Side-chain swaps in a minibinder against a DUF222 domain-containing protein

The starting design was a helical minibinder of 67 residues: TFAERVDRLVRRLDERGRIEHFFYYLYYNFADDDDIDPIILAFARRMGRVLGPDPVFRAFLRRFARR

Its target was a DUF222 domain-containing protein: MNAMVRPRGGAAIGVLEDLDPVEAAAVLYLRLWCDGAGAQLQVQRDFDRTLGTAHGETALGSLQQLCRLCAEHGRRPLMRHGVGCRCLGADEACFAHFVAAASEPDSEDAILIATLLVRPDLAPCLVDAARTLGLALRRMAIAERRAPTDRLH

Computed backbone of the complex, before any changes:
């Protein structure tokens, strides 16, 4: 490669194991969604299985909207590692923290982070989609922990 | 204000052990730009106060120190 290449947001800056469950899920589903139609069906199945069809469709739509806004209006391309990669990229980390922040009752942090990801005038729209996804991922994380709750007795 | 809100966010990111993730996002995406958006610059400067004398971060911030 002899062309001058700018550093990009795909640079590995950590590992997925450092993330909490909602953050790690955000990275997983970002990777899957961007892998194409087959992987998108897997996302749909995961959401439907855990959230039910109606809530699953809402969560799926929010992921689609997030990815669309970042692709069409992002400050930079949002770079990802492969689905099975244990590395965490710089862009993926920012995205994950954004989704987690948007799911909190106070969205102040999420609005500010969104201005790093997209044009500032689209930050509220991005936060709305991220909040919907983040709450869904939080519900999915809770459901995973609760089954099975009575291991003995 | 905006500056106070960014300070609060940066402090929270530091408390959660996440501030380096945002530094590297800014660095890898914007450090080589000739003109850096004022929003990006405001975040980079505020993170610099927390990250201190890290050589990579210092080099990044030096590009913003224009008159």
């Amino acid at each position: 490669m002899n062309a001058m290449v700018r550093p990009r947001g795909g640079a590995a800056i950590g590992v997925l194991e450092d993330l909490d469950p909602v953050e790690a899920a955000a990275v997983l589903y970002l990777r899957l969604w961007c892998d194409g139609a087959g992987a998108q069906l897997q996302v749909q199945r995961d959401f439907d299985r855990t959230l039910g069809t109606a809530h699953g469709e809402t969560a799926l739509g929010s992921l689609q909207q997030l990815c669309r806004l970042c692709a069409e209006h992002g400050r930079r391309p949002l770079m990802r590692h492969g689905v099975g990669c244990r590395c965490l990229g710089a862009d993926e980390a920012c995205f994950a923290h954004f989704v987690a922040a948007a799911s909190e009752p106070d969205s102040e942090d999420a609005i500010l982070i969104a201005t790093l990801l997209v044009r500032p005038d689209l930050a509220p729209c991005l936060v709305d989609a991220a909040r919907t996804l983040g709450l869904a991922l939080r519900r999915m994380a809770i459901a995973e922990r609760r089954a099975p709750t009575d291991r003995l007795h | 204000t905006f500056a106070e809100r960014v300070d609060r966010l940066v402090r929270r990111l530091d408390e959660r052990g996440r501030i380096e993730h945002f530094f590297y996002y800014l660095y890898y995406n914007f450090a080589d730009d000739d003109d850096i958006d004022p929003i990006i610059l405001a975040f980079a400067r505020r993170m610099g106060r927390v990250l201190g004398p890290d050589p990579v971060f210092r080099a990044f911030l030096r590009r913003f120190a224009r008159r």

Binder helix 1 laid arginines beside the target's acidic Glu104, Glu108 and Asp109. Helices 2 and 3 together covered a largely hydrophobic surface including target Cys94, Leu112, Ile113 and Leu116, while aspartates in the loop between them paired with target Arg75 and Arg76. All structures were modeled, so every binding effect below is a prediction rather than a measurement. Each mutant was made from and compared with the running best, initially the starting design.

(1) F22Y+N29R+F43Q was predicted to destabilize the complex greatly. Binder Tyr22 kept target His97 and Ile113 as partners, and Arg29 replaced a hydrogen bond to target Asp91 with a salt bridge. Binder Gln43 made hydrogen bonds where phenylalanine had covered target Leu112 and Leu116. The new polar bonds may not have repaid the lost hydrophobic packing, although no swap was isolated.

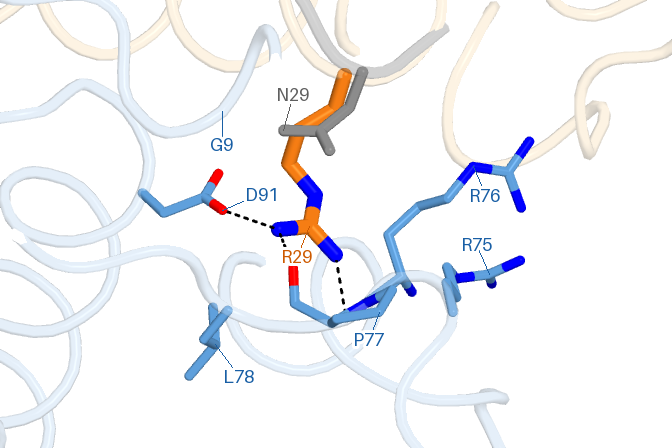
N29R is shown with the old side chain in gray, the new one in orange, and target residues including Arg76, Pro77 and Asp91 in blue. Dashes in these pictures mark polar contacts in a single prediction; some don't hold up in repeat predictions, and the text doesn't count them.

(2) Y24R+I39V was predicted to be harmless, but offered no gain and was not kept. Binder Arg24 lay against target Ile13 as tyrosine had. The shorter Val39 gave up packing against target Thr115 and Pro120, suggesting that those contacts were dispensable.

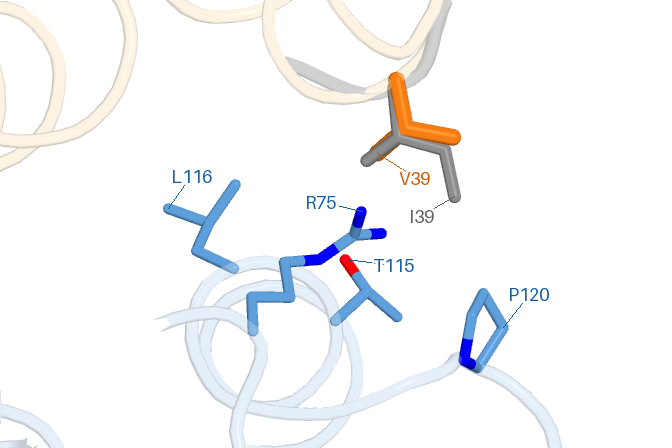
I39V is shown with target Arg75, Thr115, Leu116 and Pro120.

(3) R5A+F30L was a much poorer predicted binder. Binder Ala5 still touched target Glu108 but could form no salt bridge, and Leu30 lost the contacts with target Arg75 and Arg76. A flat aromatic ring may suit those arginines better than a branched side chain, though either loss could have mattered.

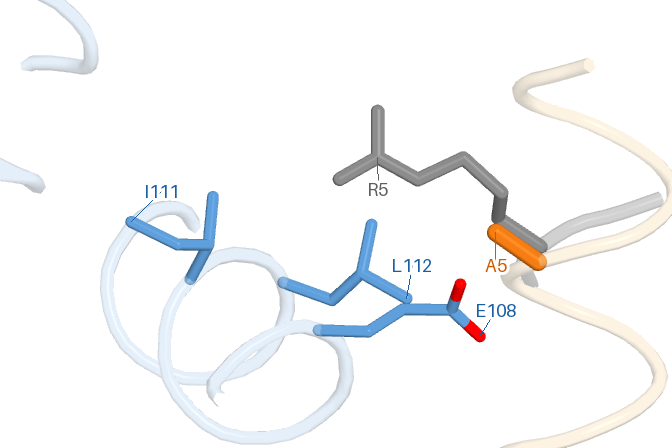
R5A is shown with target Glu108, Ile111 and Leu112.

(4) L9Y+R12F+R18K was predicted to be harmful. Binder Tyr9 left target Asp109 and Leu112 and met Ala101, while Phe12 exchanged the salt bridge to target Asp109 for packing around Ala100 and Ala101. Binder Lys18 remained paired with target Glu23 and added Asp20, so the helix 1 swaps seemed the likelier cause.

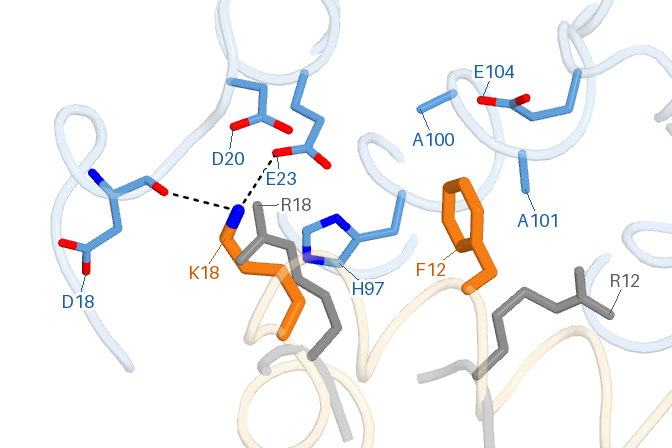
R18K and R12F appear with target Asp20, Glu23, His97, Ala100, Ala101 and Glu104.

(5) R5F+I39N gave a poorer predicted binder. Binder Phe5 preserved packing against target Glu108 and Leu112 but not the charge pairing. Binder Asn39 lost target Thr115 and Pro120, and its neighbor Ile40 came away from target Leu116. Helices 1 and 3 may both have loosened.

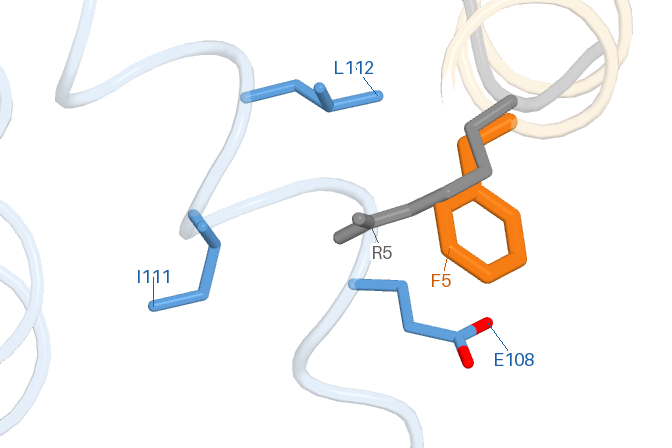
R5F appears with target Glu108, Ile111 and Leu112.

(6) V6I+D33Q was predicted to be neutral and was set aside. Binder Ile6, like valine, only grazed target Leu112. Binder Gln33 lost the salt bridge to target Arg76, whose hydrogen bond with the binder's Asn29 backbone also disappeared. Neither bond appeared essential.

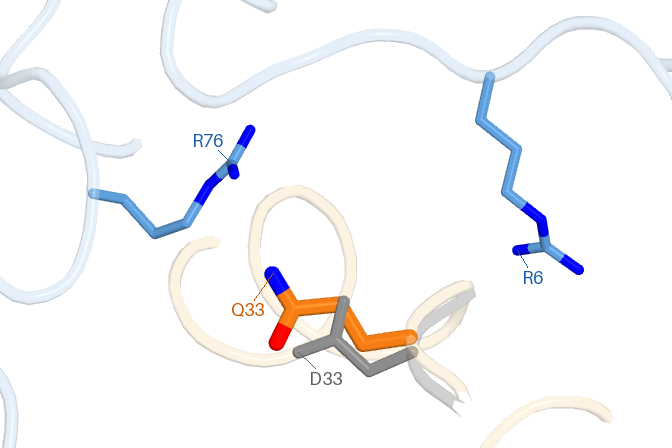
D33Q is shown with target Arg6 and Arg76.

(7) R5H+R12M+Y25S was predicted to destabilize the complex. Binder Tyr25 had stretched across target Asp91, Cys94, Leu116 and Leu117 and hydrogen-bonded to the Leu116 backbone. Serine bonded to target Arg76 and Asp91 but no longer reached the leucines. Binder His5 and Met12 found new packing but forfeited the salt bridges to target Glu108 and Asp109, so lost bulk and lost charge were both plausible causes.

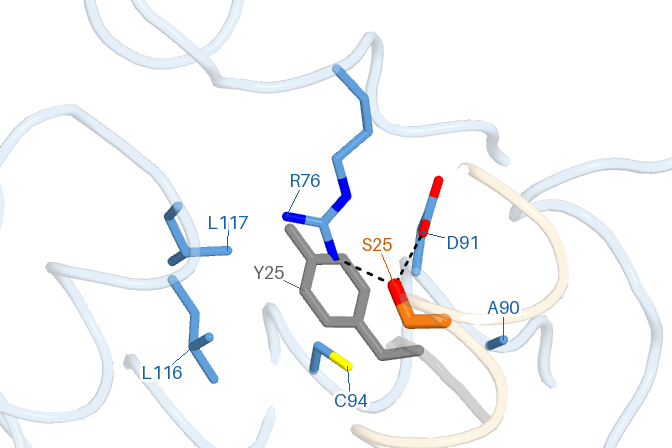
Y25S is shown among target Arg76, Ala90, Asp91, Cys94, Leu116 and Leu117.

(8) H21V+F30E+D32E was predicted to be very harmful. Binder Val21 lost target Ile13 and His97, and position 32 remained without a lasting contact. Despite its complementary charge, binder Glu30 held neither target Arg75 nor Arg76, and nearby Asn29 and Asp33 lost their polar bonds to the target. The phenylalanine may have helped to seat this whole segment.

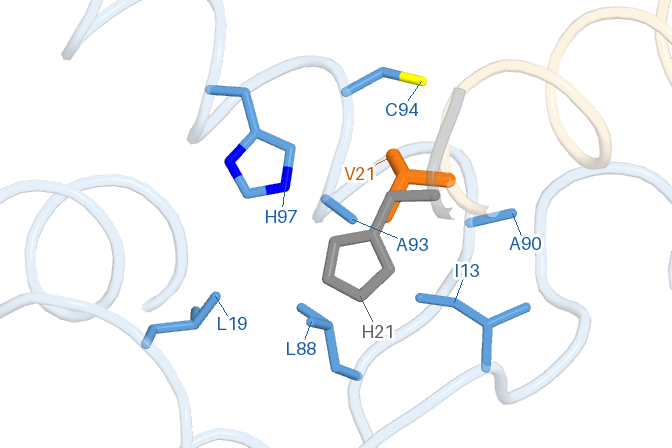
H21V is shown with target Ile13, Ala93, Cys94 and His97.

(9) H21A+F22I+D34P was a better predicted binder and became the running best. Binder Ala21 gave up the hydrogen bond to target His97, and Ile22 kept target Cys94 and His97 but lost Ile113. These reduced contacts did not explain the gain. Alanine favors helices, and Pro34, which had no stable target contact, might have stiffened the binder's loop, but neither effect was tested alone.

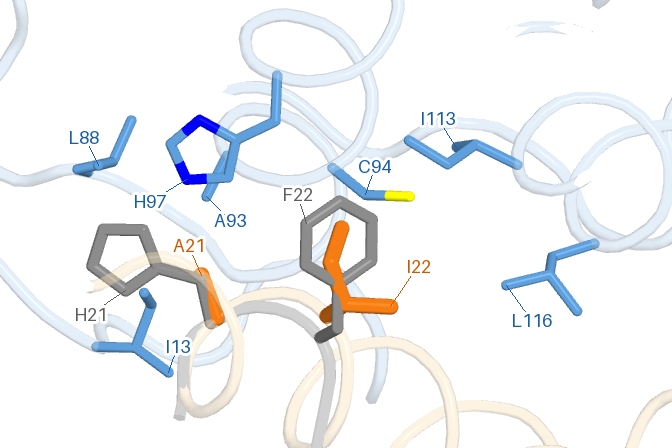
H21A and F22I appear with target Ile13, Ala93, Cys94, His97 and Ile113.

(10) L9E+Y24H+D37E was predicted to destabilize the complex severely. The binder shifted, although its His24 still met target Ile13. Binder Glu9 lost leucine's contacts with target Asp109, Leu112 and Ile113, perhaps repelled by the acidic patch. Binder Glu37 lost target Arg75 despite retaining its charge, hinting that side-chain length mattered there.

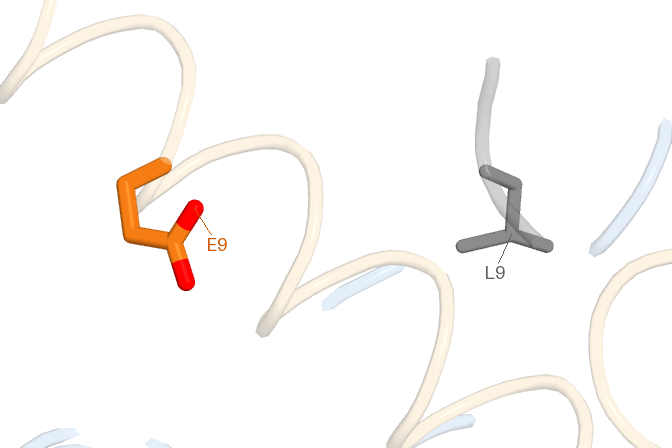
L9E is shown with the old binder laid onto the new pose, and no target residue is near enough to be drawn.

(11) For A21E+Y24M, the predicted effect was neutral, and the running best stood. Binder Glu21 restored histidine's former packing and its hydrogen bond to target His97, while Met24 rested on target Ile13. Regaining these contacts without benefit suggested that position 21 contributed little through them.

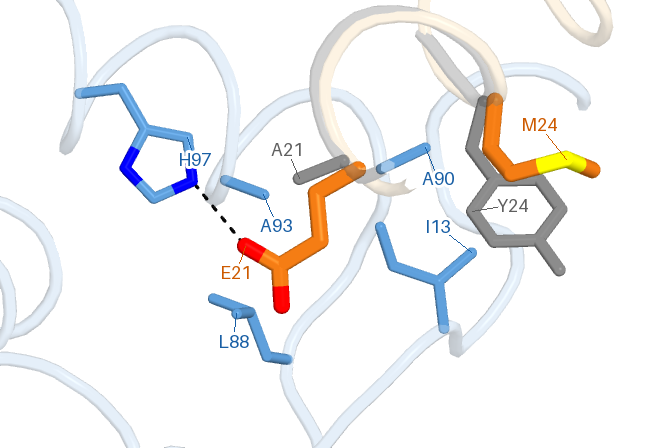
A21E and Y24M are shown with target Ile13, Ala90, Ala93 and His97.

(12) I40V+F43H was a far poorer predicted binder. It could not be placed reliably on the target, so its contacts were unknown. Binder Ile40 had packed against target Arg75 and Leu116, and Phe43 against target Leu112 and Leu116. Shortening one and making the other polar probably eroded the hydrophobic face of helix 3.

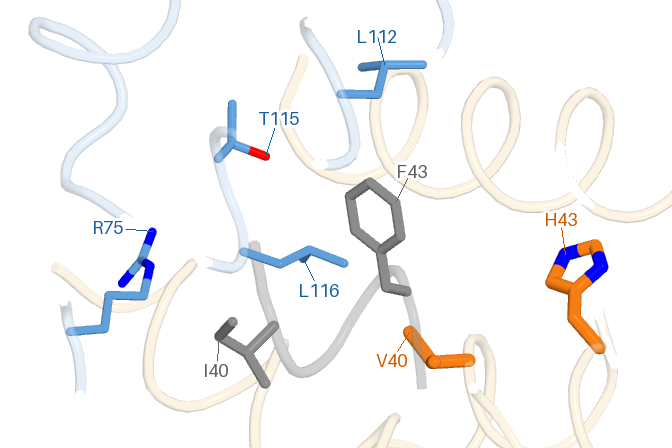
I40V and F43H are laid onto the earlier design's pose beside target Arg75, Leu112, Thr115 and Leu116.

(13) Y24R+L61A was predicted to be helpful, and both swaps joined the running best. Binder Arg24 maintained contact with target Ile13, while position 61 in helix 4 had no persistent target contact before or after. The contacts offered no explanation. Y24R had been neutral alongside I39V on the starting design, but the different partner and background prevented crediting L61A alone.

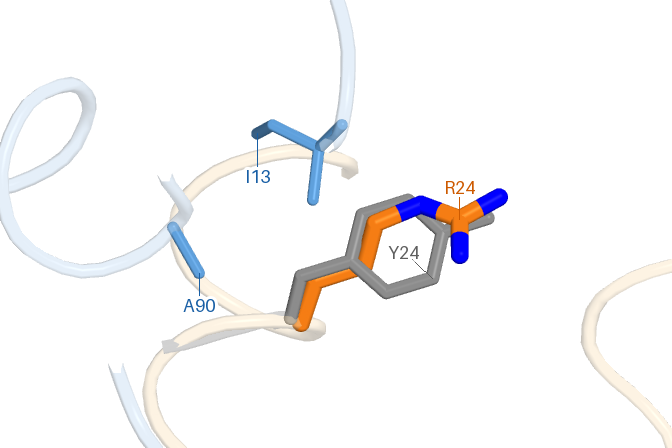
Y24R is shown with target Ile13 and Ala90.

(14) R16Q+R18K+F43L was predicted to be harmless but was not carried forward. Binder Gln16 lost salt bridges to target Glu104 and Asp109, and Lys18 kept target Glu23 and His97 while releasing Asp20. Binder Leu43 still covered target Leu116, though not Leu112. Some charge pairs thus seemed expendable, and position 43 appeared to need hydrophobicity more than a ring.

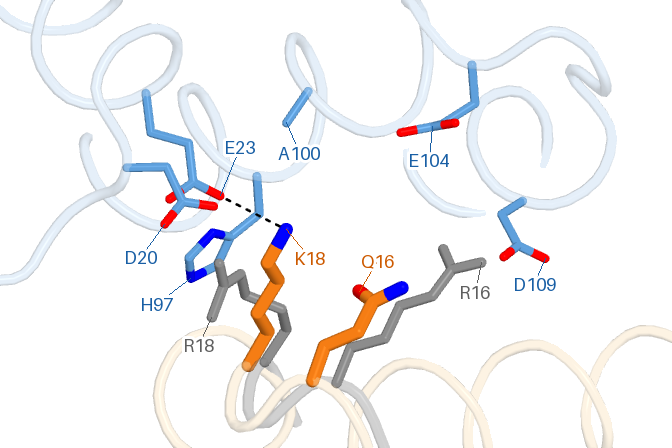
R18K and R16Q appear with target Asp20, Glu23, His97, Glu104 and Asp109.

(15) F30Q+I39Q was predicted to be highly harmful. Binder Gln30 only brushed target Arg75 and Leu116, and Gln39 lost target Pro120. Contacts along helix 1 also rearranged. Since packing at position 39 had seemed dispensable in mutant 2, removal of the Phe30 ring was the likelier cause, though polarity at 39 may have added to it.

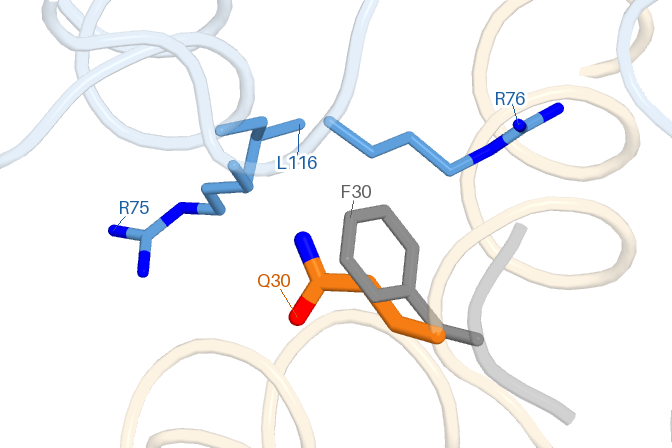
F30Q is shown with target Arg75, Arg76 and Leu116.

(16) R12K+D37F produced a much poorer predicted binder. In a shifted pose, binder Lys12 paired with target Glu108 instead of Asp109, and Phe37 lost both the packing and the salt bridge with target Arg75. As in mutant 10, replacing Asp37 coincided with movement of the binder, suggesting an anchoring role.

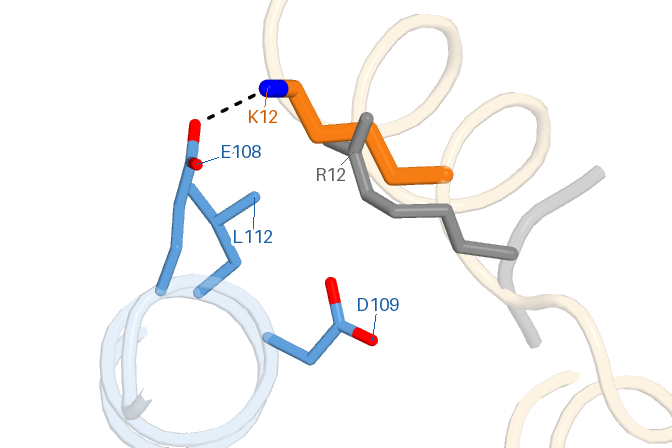
R12K is shown with the old binder laid onto the new pose, beside target Glu108, Asp109 and Leu112.

(17) L13I+I39A+I40R was predicted to destabilize the complex strongly. Binder Ile13 and Ala39 made only glancing contacts. Binder Arg40 kept target Leu116 and bonded to the backbone of target Thr115 and Val118, but brought a positive charge close to target Arg75, which lost its packing with binder Asp37. Repulsion may have outweighed the new bonds.

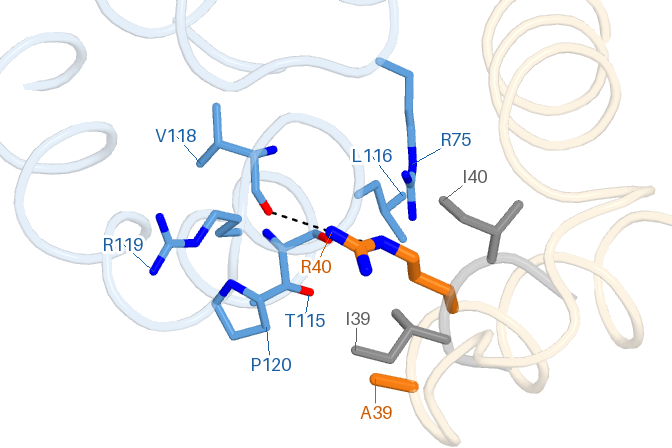
I40R and I39A are shown with target Arg75, Thr115, Leu116, Val118 and Pro120.

(18) L9R+R18H+I39M left predicted binding about unchanged and was not adopted. Binder Arg9 packed against target Leu112 and formed a salt bridge with Glu108, possibly compensating for the one that binder Arg5 lost. Unlike glutamate, arginine seemed to suit this partly hydrophobic, partly acidic site. Binder His18 kept a hydrogen bond to target His97 without the former salt bridges, and Met39 merely skimmed the target.

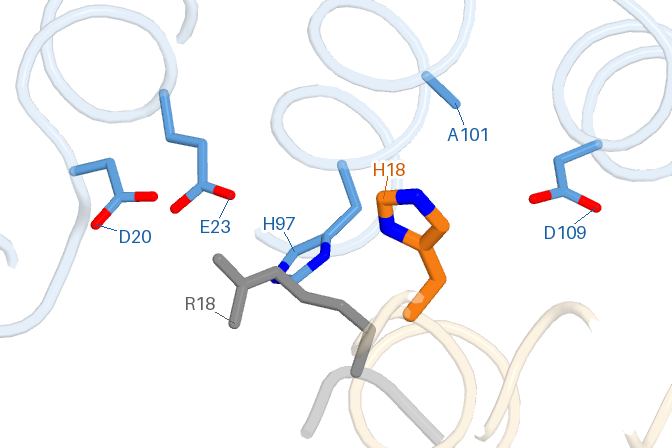
R18H appears with target Asp20, Glu23, His97 and Ala101.

(19) R8L+R18Q+Y25P was predicted to be severely harmful. No dependable pose emerged. Binder Arg8 had scarcely engaged the target, and position 18 had tolerated other swaps, which cast suspicion on Y25P without isolating it. Proline would remove tyrosine's broad contacts, from target Ala90 to Leu117, and probably distort helix 2.

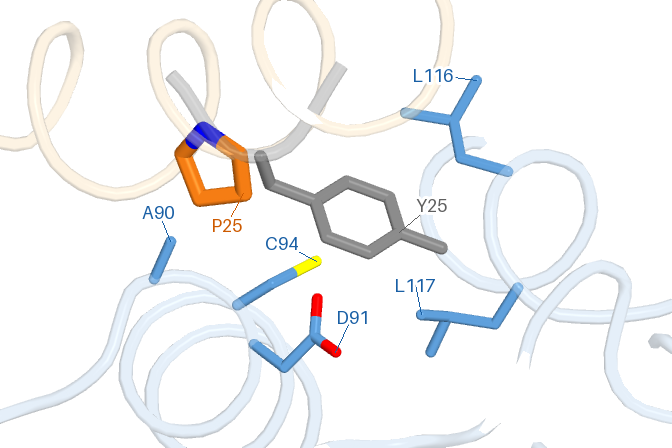
Y25P is shown with target Ala90, Asp91, Cys94, Leu116 and Leu117.

The best predicted binder overall was mutant 13, which carried H21A+F22I+Y24R+D34P+L61A relative to the start and had a confidently modeled interface: TFAERVDRLVRRLDERGRIEAIFRYLYYNFADDPDIDPIILAFARRMGRVLGPDPVFRAFARRFARR

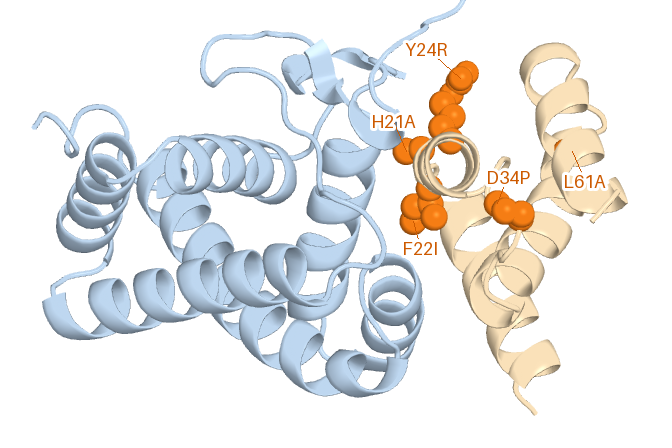
The whole final complex is shown with the target in pale blue, the binder in pale orange, and side chains that differ from the start as orange spheres.

The predictions favored a hydrophobic center flanked by complementary charges, although every positional preference was inferred from combined swaps. At the center, they favored binder Tyr25 reaching from target Asp91 to Leu116, isoleucine at binder position 40, and phenylalanine or leucine at 43 over target Leu116. The target's Arg75 and Arg76 were best met by binder Phe30, with Asp37 paired to Arg75; every mutant that replaced either was a far poorer predicted binder. Facing target Glu108 and Asp109, the predictions favored arginines at binder positions 5 and 12 and leucine or arginine at 9.

Binder positions 16, 18, 21, 24 and 33 allowed more variety, and 39 accepted valine or methionine. The predictions argued against an acidic residue at 9, a positive charge at 40, polar side chains at 39 or 43, serine or proline at 25, and generally against trading central hydrophobic packing for extra hydrogen bonds.